The target is a VOC domain-containing protein.

Target sequence: MTASTDDSTGTTDAAGITGLGVVLGSTDSDALIAWYRAALEPLGAHWAEHLLVIGPGAIIGFDERDDVADQAAEPGRQLINLTVRDIRAAERHLNALGVTWVRPVEEVGGGWYFSTIVDPVGNYLQILQGPGAP

Starting minibinder sequence: GRRRGAAMSEPRVRKLFALLDTVFARIEEMMANPDDVDDDEVGEAFYAVIQRFEALLRAAPPGNPHAEEGKRRMAALGDDPRFRALLRRIQ

Predicted structure:
């Protein structure tokens, strides 16, 4: 009989997580994709046929769904953080794109910058710069 | 009258500051013993301090003493050459 309780086997490496992706659901994924590409490709993201690659091991996917509203009801419930190399250049680009700032870029000292924008369906995106950025 | 709303806001701010302070203490340990820390741990601490600081700023009213202390500590951390050395490892 090989049916153990799996208590000890449940602590093995077999259950290891191998990746993380964020999938954004919306009622019009083509429109959302177009916005994210316009916003983030100039900041270093690239489109890989079905998803936006942000960096090594970091992706944003898109799923058109009929079980979500056109706008996020609780935009602060989940937050995507993007760290950038030059937040003032990012700010100029995003302003040219006409984004809405939930929190304008704030310099807090020590090379730290914080900001929040909103995507067309009401999700928050935090645009951040830490000290020692190149 | 005054009810629990104001009292709840103050305990939440104190809790958020305490969480941030815990992350500052961990980063100080990492800076003191950088060879005992791997790059994944540096990345985790970087994002943890950002997350905890942003949460405190969002919850605290302007001029709140905990938020001001958090800003001071963030600035000091960002100016610390030991912290900058850790961050260079994960560029």
């Amino acid at each position: 009989m090989t049916a153990s309780t799996d208590d000890s086997t449940g602590t093995t490496d077999a259950a290891g997580i191998t990746g993380l992706g964020v999938v954004l659901g919306s009622t019009d994924s083509d429109a959302l994709i177009a916005w994210y590409r316009a916003a983030l490709e100039p900041l270093g993201a690239h489109w890989a046929e079905h998803l936006l690659v942000i960096g090594p091991g970091a992706i944003i996917g898109f799923d058109e769904r009929d079980d979500v509203a056109d706008q996020a009801a609780e935009p602060g419930r989940q937050l995507i953080n993007l760290t950038v190399r030059d937040i003032r250049a990012a700010e100029r680009h995003l302003n040219a794109l006409g984004v809405t700032w939930v929190r304008p870029v704030e310099e807090v000292g020590g090379g730290w910058y914080f900001s929040t924008i909103v995507d067309p369906v009401g999700n928050y995106l935090q645009i951040l710069q830490g000290p020692g950025a190149p | 009258g005054r009810r629990r709303g104001a009292a709840m806001s103050e305990p939440r701010v104190r809790k958020l500051f305490a969480l941030l302070d815990t992350v500052f203490a961990r980063i100080e340990e990492m800076m003191a013993n950088p060879d005992d820390v791997d790059d994944d741990e540096v990345g985790e601490a970087f994002y943890a301090v950002i997350q905890r600081f942003e949460a405190l700023l969002r919850a605290a009213p302007p001029g709140n003493p905990h938020a001001e202390e958090g800003k001071r500590r963030m600035a000091a951390l960002g100016d610390d050459p030991r912290f900058r050395a850790l961050l260079r490892r994960i560029q």

All structures and effects on binding here are computed rather than measured, reflecting how a prediction model judges the interface.

## Design 1

Problem: What do E54Q and L57I, both in the binder's helix 2, do to the starting sequence?

Solution: The modelled interface improves. E54 only packs against target F114, whereas Q54 also reaches target L128 and hydrogen-bonds to target N81 and Q126. An amide can both donate and accept hydrogen bonds, which may suit these amide partners. L57 grazes target R103 and E106, and I57 grazes only R103. Binder K71 also gains packing on target V108. Neither substitution can be credited alone, and both enter the parent sequence, the best design so far.

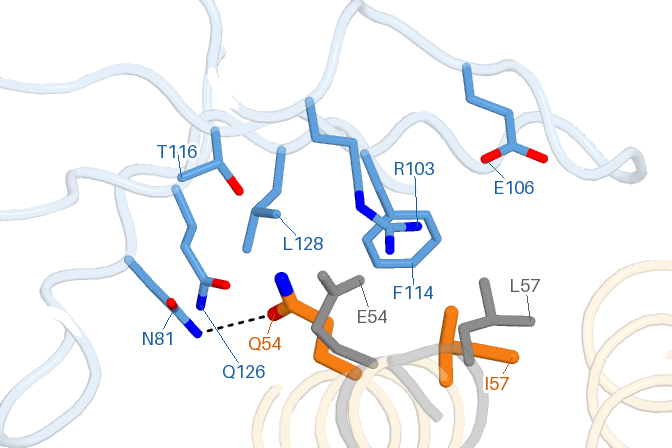
E54Q and L57I with target N81, R103, E106, F114, Q126 and L128; old side chains are gray, new ones orange and target residues blue. Throughout, dashed lines are the polar contacts of just the one model drawn; some don't hold up in repeat predictions, and the text doesn't count them.

## Design 2

Problem: K71E reverses a charge in helix 3. How does it compare with the parent sequence?

Solution: The predicted effect is negative. K71 packs against target V108, which E71 hardly reaches. Glutamate also puts a negative charge near target E106, the lysine's salt-bridge partner in the starting design, so repulsion may contribute. K71 stays.

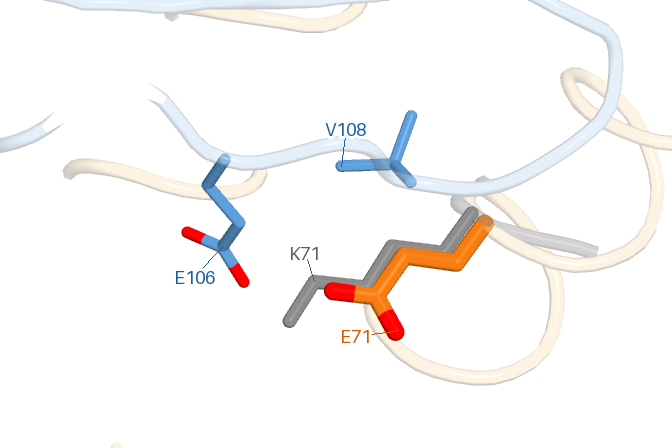
K71E with target E106 and V108.

## Design 3

Problem: What happens with a neutral amide at the same position, K71Q?

Solution: This is a predicted loss. Q71 keeps the packing on target V108 and adds a hydrogen bond to its backbone, yet that does not make up for the lysine. The positive charge near target E106 may be what is missing.

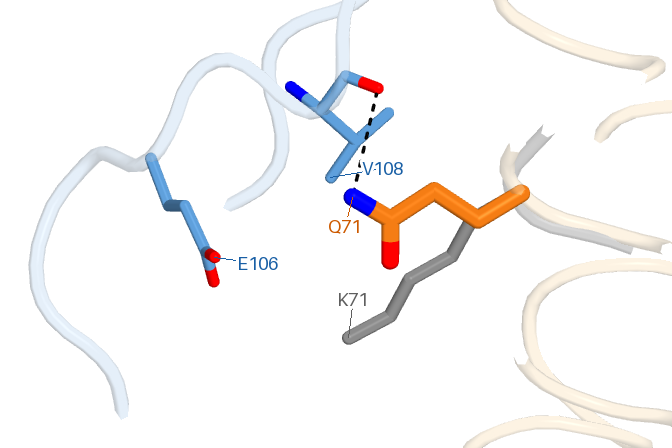
K71Q with target E106 and V108.

## Design 4

Problem: R58H replaces a long, charged side chain in helix 2 with a compact ring. What is the effect?

Solution: The substitution is expected to help. H58 retains the arginine's hydrogen bond to target Q126 and adds packing on target R103. Elsewhere, binder I50 gains contact with target L128, and binder M74 with target F114. A mostly neutral histidine may sit more comfortably beside the positive R103 than another arginine does. H58 joins the parent sequence.

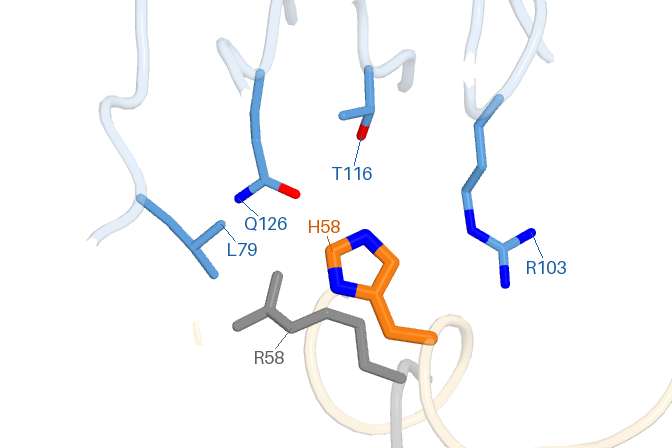
R58H with target L79, R103, T116 and Q126.

## Design 5

Problem: Y47R and F53L remove two aromatic rings from helix 2. How does the design fare?

Solution: The modelled interface deteriorates. Y47 only brushes target T83, and R47 has no lasting contact. F53 spans target V108 and F114, but the smaller L53 reaches just F114. Binder M74 also loses F114, although binder Q54 picks up target L128. Thinner hydrophobic packing is a plausible cause, but Y47R may share the blame. Neither is kept.

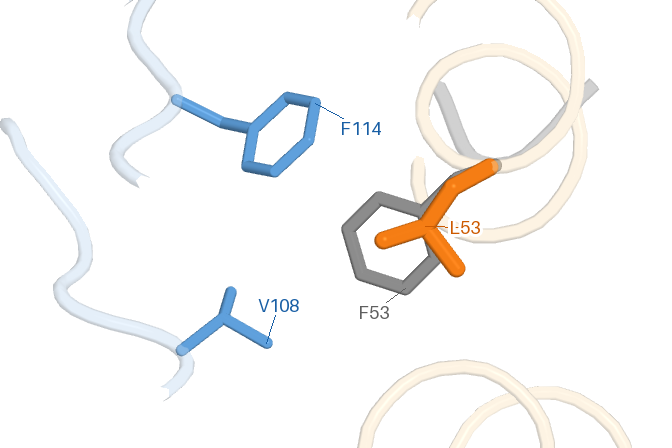
F53L with target V108 and F114.

## Design 6

Problem: What follows when G78T adds a side chain to a glycine in helix 3?

Solution: The predicted loss is large. G78 lies in glancing contact with target G110, W112 and P131, and with T78 the model cannot place the binder confidently. Glycine probably allows a close approach that a branched side chain blocks, so it remains.

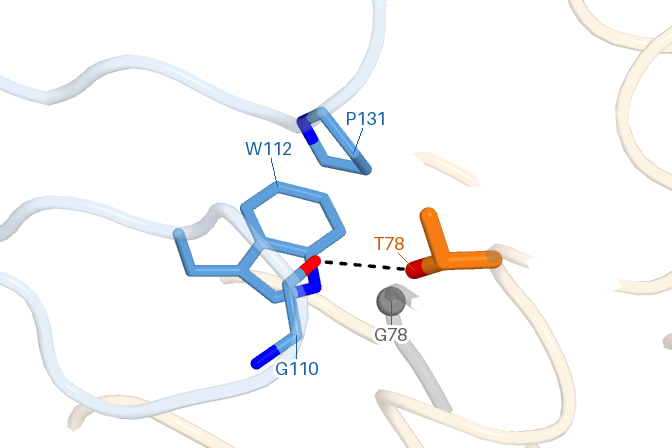
G78T with target G110, W112 and P131.

## Design 7

Problem: How does F53M in helix 2 perform together with G78I in helix 3?

Solution: By the model, this design is far less likely to bind, and both substitutions are dropped. The parent's F53 rests on target V108 and F114, but the variant has no reliable binding arrangement to compare. As with threonine, crowding at position 78 could be enough to explain the result, leaving the effect of F53M unknown.

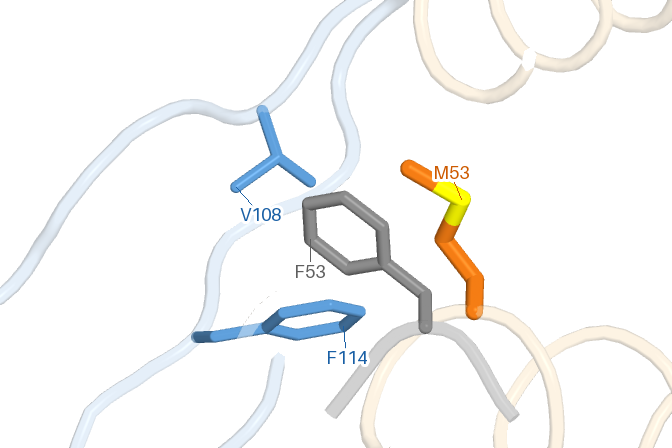
F53M with target V108 and F114.

## Design 8

Problem: Q54P puts a proline in helix 2. What does the model make of it?

Solution: It is expected to hurt. P54 packs on target F114 and L128 but gives up the glutamine's hydrogen bonds to target N81 and Q126. New packing of binder I50, Q51 and I57 on target Q129, N81 and F114, respectively, does not compensate. The lost polar contacts probably matter, and proline may also strain the helix. Q54 is retained.

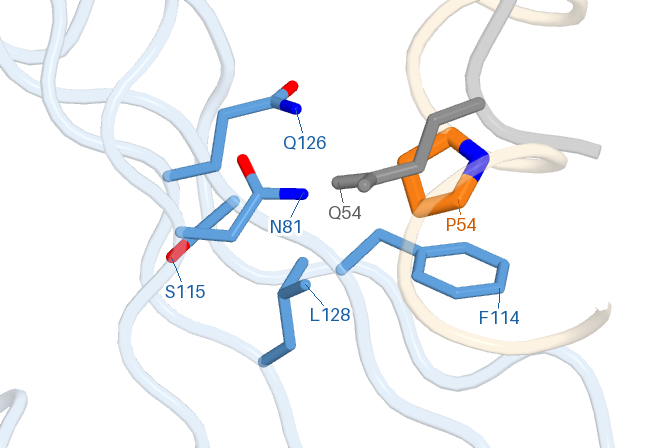
Q54P with target N81, F114, S115, Q126 and L128.

## Design 9

Problem: D79E lengthens an acidic side chain in the binder's helix 3. Does it matter?

Solution: The predicted effect is neutral. D79 skims target G110 and the longer E79 packs against it, but this closer contact apparently adds little. The parent sequence keeps D79.

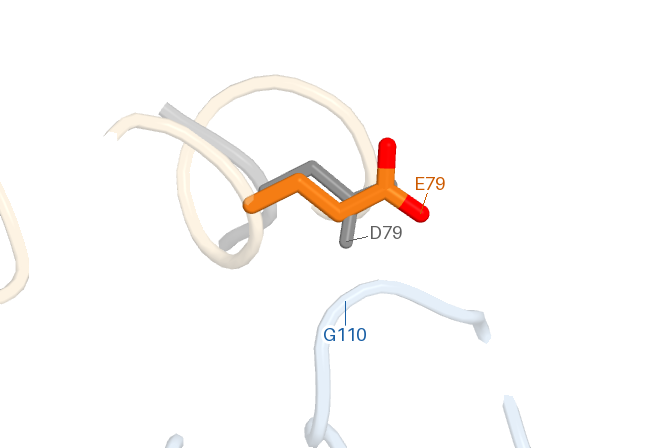
D79E with target G110.

## Design 10

Problem: What results from exchanging two charged residues in helix 3 for neutral ones, K71N and D79S?

Solution: The pair gives a predicted loss and is not adopted. In the parent sequence, K71 forms a salt bridge with target E106 and packs on target V108; N71 keeps only the packing. S79, like D79, just skims target G110. The missing salt bridge fits the other results at position 71, although D79S cannot be ruled out.

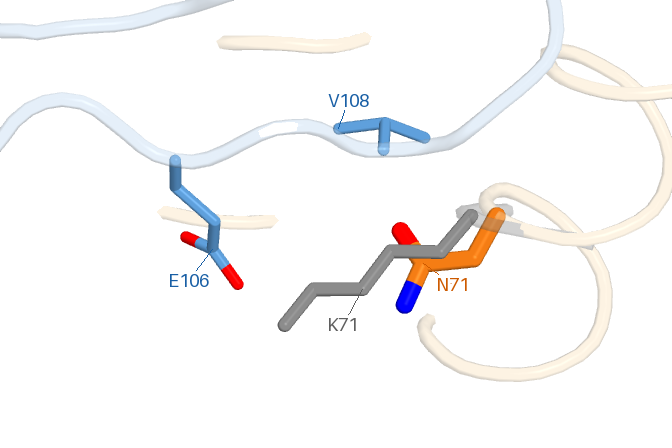
K71N with target E106 and V108.

## Design 11

Problem: How do F83V and R84L, neighbours in the binder's helix 4, affect the design?

Solution: The modelled interface deteriorates. F83 packs on target W112, while the short V83 makes no steady contact. L84 trades the arginine's hydrogen bond to the backbone of target G132 for packing on target P131. Binder F46 and V49 also lose W112, and F46 loses target G130. The hydrophobic cluster around the tryptophan seems to loosen, though either substitution could contribute. Both are discarded.

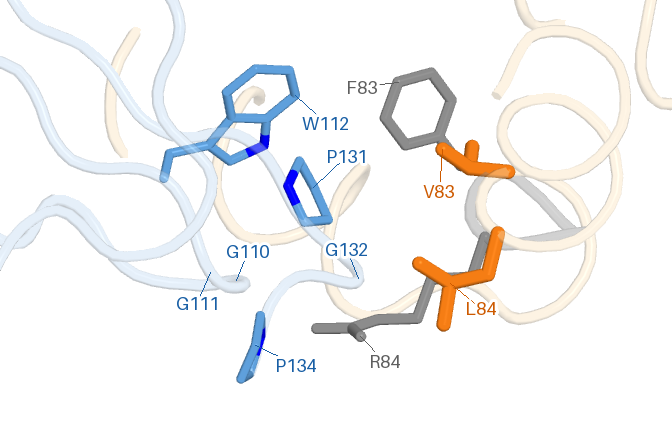
F83V and R84L with target G110, G111, W112, P131, G132 and P134.

## Design 12

Problem: What is the outcome of R84Y with L87M, also in helix 4?

Solution: The predicted effect is strongly negative. Y84 lies against target G132 without the arginine's hydrogen bond to its backbone, and M87 only grazes target P131, on which L87 packs. Binder Q54 also loses its hydrogen bond to target Q126, suggesting that the disturbance spreads beyond this loop. The substitutions cannot be separated, and neither is carried forward.

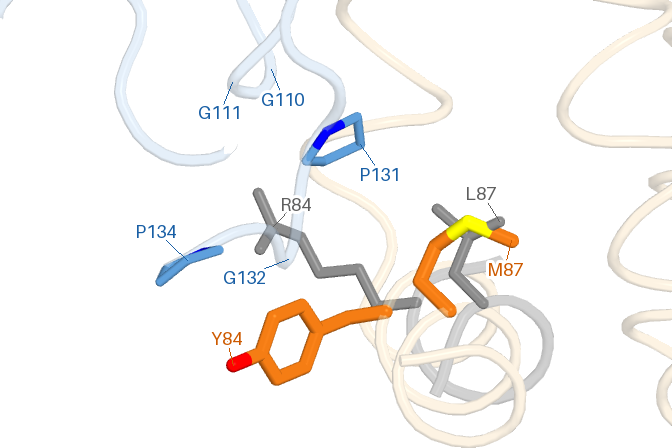
R84Y and L87M with target G110, G111, P131, G132 and P134.

## Design 13

Problem: F53Y adds a hydroxyl to a ring in helix 2. What changes?

Solution: Predicted binding is about the same. Y53 covers target V108 and F114 just as F53 does, suggesting that the ring does the work and the hydroxyl is tolerated. F53 stays in the parent sequence.

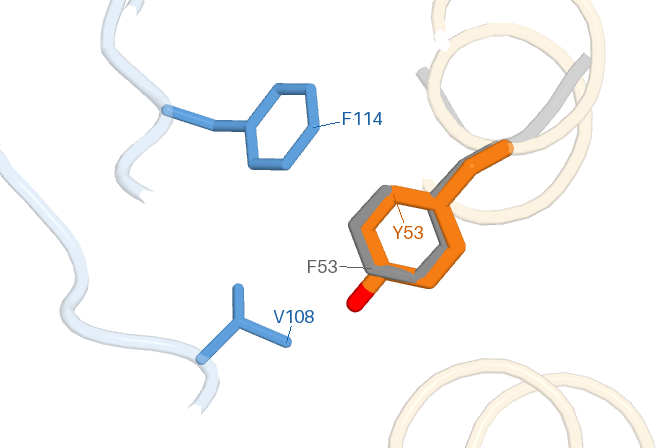
F53Y with target V108 and F114.

## Design 14

Problem: What does shortening a hydrophobic side chain in helix 2 with I50V do?

Solution: The modelled interface neither improves nor deteriorates appreciably. V50 still packs on target W112 and L128, so the extra carbon of isoleucine appears dispensable. With no predicted gain, I50 remains.

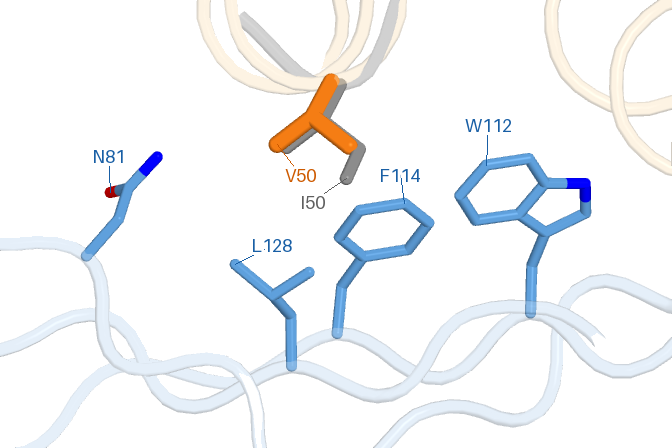
I50V with target N81, W112, F114 and L128.

## Design 15

Problem: In helix 2, H58R restores the starting residue and D40E lengthens an acid. How does the pair fare?

Solution: The design is less likely to bind, by the model. Neither D40 nor E40 holds a contact with the target. R58 matches the histidine's packing on target R103 and hydrogen bond to target Q126, but binder Q54 loses its hydrogen bond to target N81. Together with design 4, this suggests that histidine better suits the surrounding contacts, although D40E is not tested alone. The parent sequence stands.

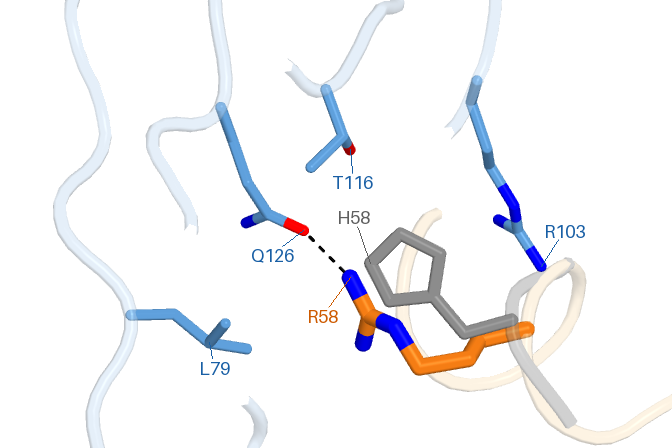
H58R with target L79, R103, T116 and Q126.

## Design 16

Problem: What is the effect of P11R, which adds a positive charge in helix 1?

Solution: There is essentially no predicted change. Neither P11 nor R11 engages the target consistently, so the new charge presumably has no partner there. The substitution is not kept.

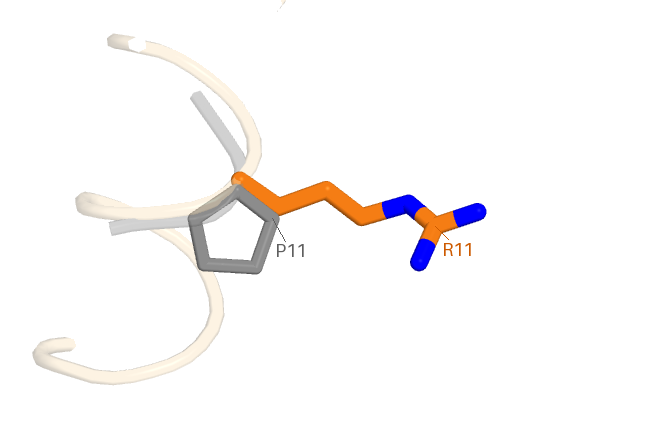
P11R, with no target residue close enough to be drawn.

## Design 17

Problem: How does I57A in helix 2 combine with R84K in helix 4?

Solution: The result is a predicted loss. In the parent sequence, I57 has a backbone hydrogen bond with target R103, whereas A57 hardly touches that residue; binder H58 gains such a bond instead. K84 keeps the positive charge but loses the hydrogen bond to the backbone of target G132, perhaps because it lacks arginine's reach and broad guanidinium group. Either substitution could be responsible, and neither is adopted.

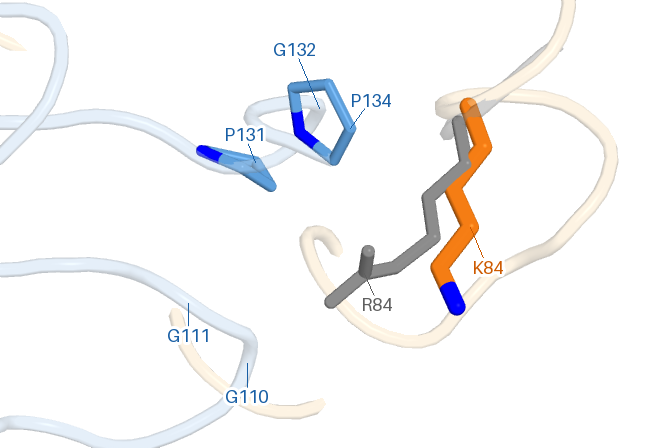
R84K with target G110, G111, P131, G132 and P134.

## The best design

Design 4, carrying E54Q, L57I and R58H, is the best overall. It shows a large predicted gain over the start, and its interface is modelled with confidence.

Final sequence: GRRRGAAMSEPRVRKLFALLDTVFARIEEMMANPDDVDDDEVGEAFYAVIQRFQALIHAAPPGNPHAEEGKRRMAALGDDPRFRALLRRIQ

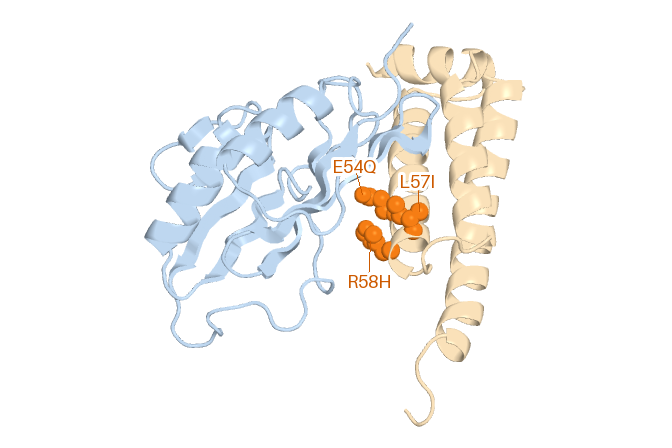
The final complex, with the target pale blue, the binder pale orange and side chains that differ from the start as orange spheres.

## What the target wants

The predictions favor a hydrophobic centre, with binder F46, V49, I50, M74 and F83 gathered around target W112 and an aromatic ring at binder position 53 spanning target V108 and F114. Tyrosine serves about equally well at 53, as does valine at 50.

Around this centre, they favor specific polar side chains on the binder: Q54 for target N81 and Q126, H58 beside I57 for target R103 and Q126, and a positive K71 for target E106. Along the target's loop from G130 to P134, binder R84 hydrogen-bonds to the G132 backbone, while binder L87 and R88 pack on P131 and P134. Every design replacing R84 is a predicted loss, though each carries a second substitution.

Above all, the predictions favor keeping glycine at binder position 78, where both designs with a branched side chain lose a confident fit. They also argue against proline at 54 and an acid or neutral amide at 71 and, less certainly because the substitutions come in pairs, against shrinking F53 or F83.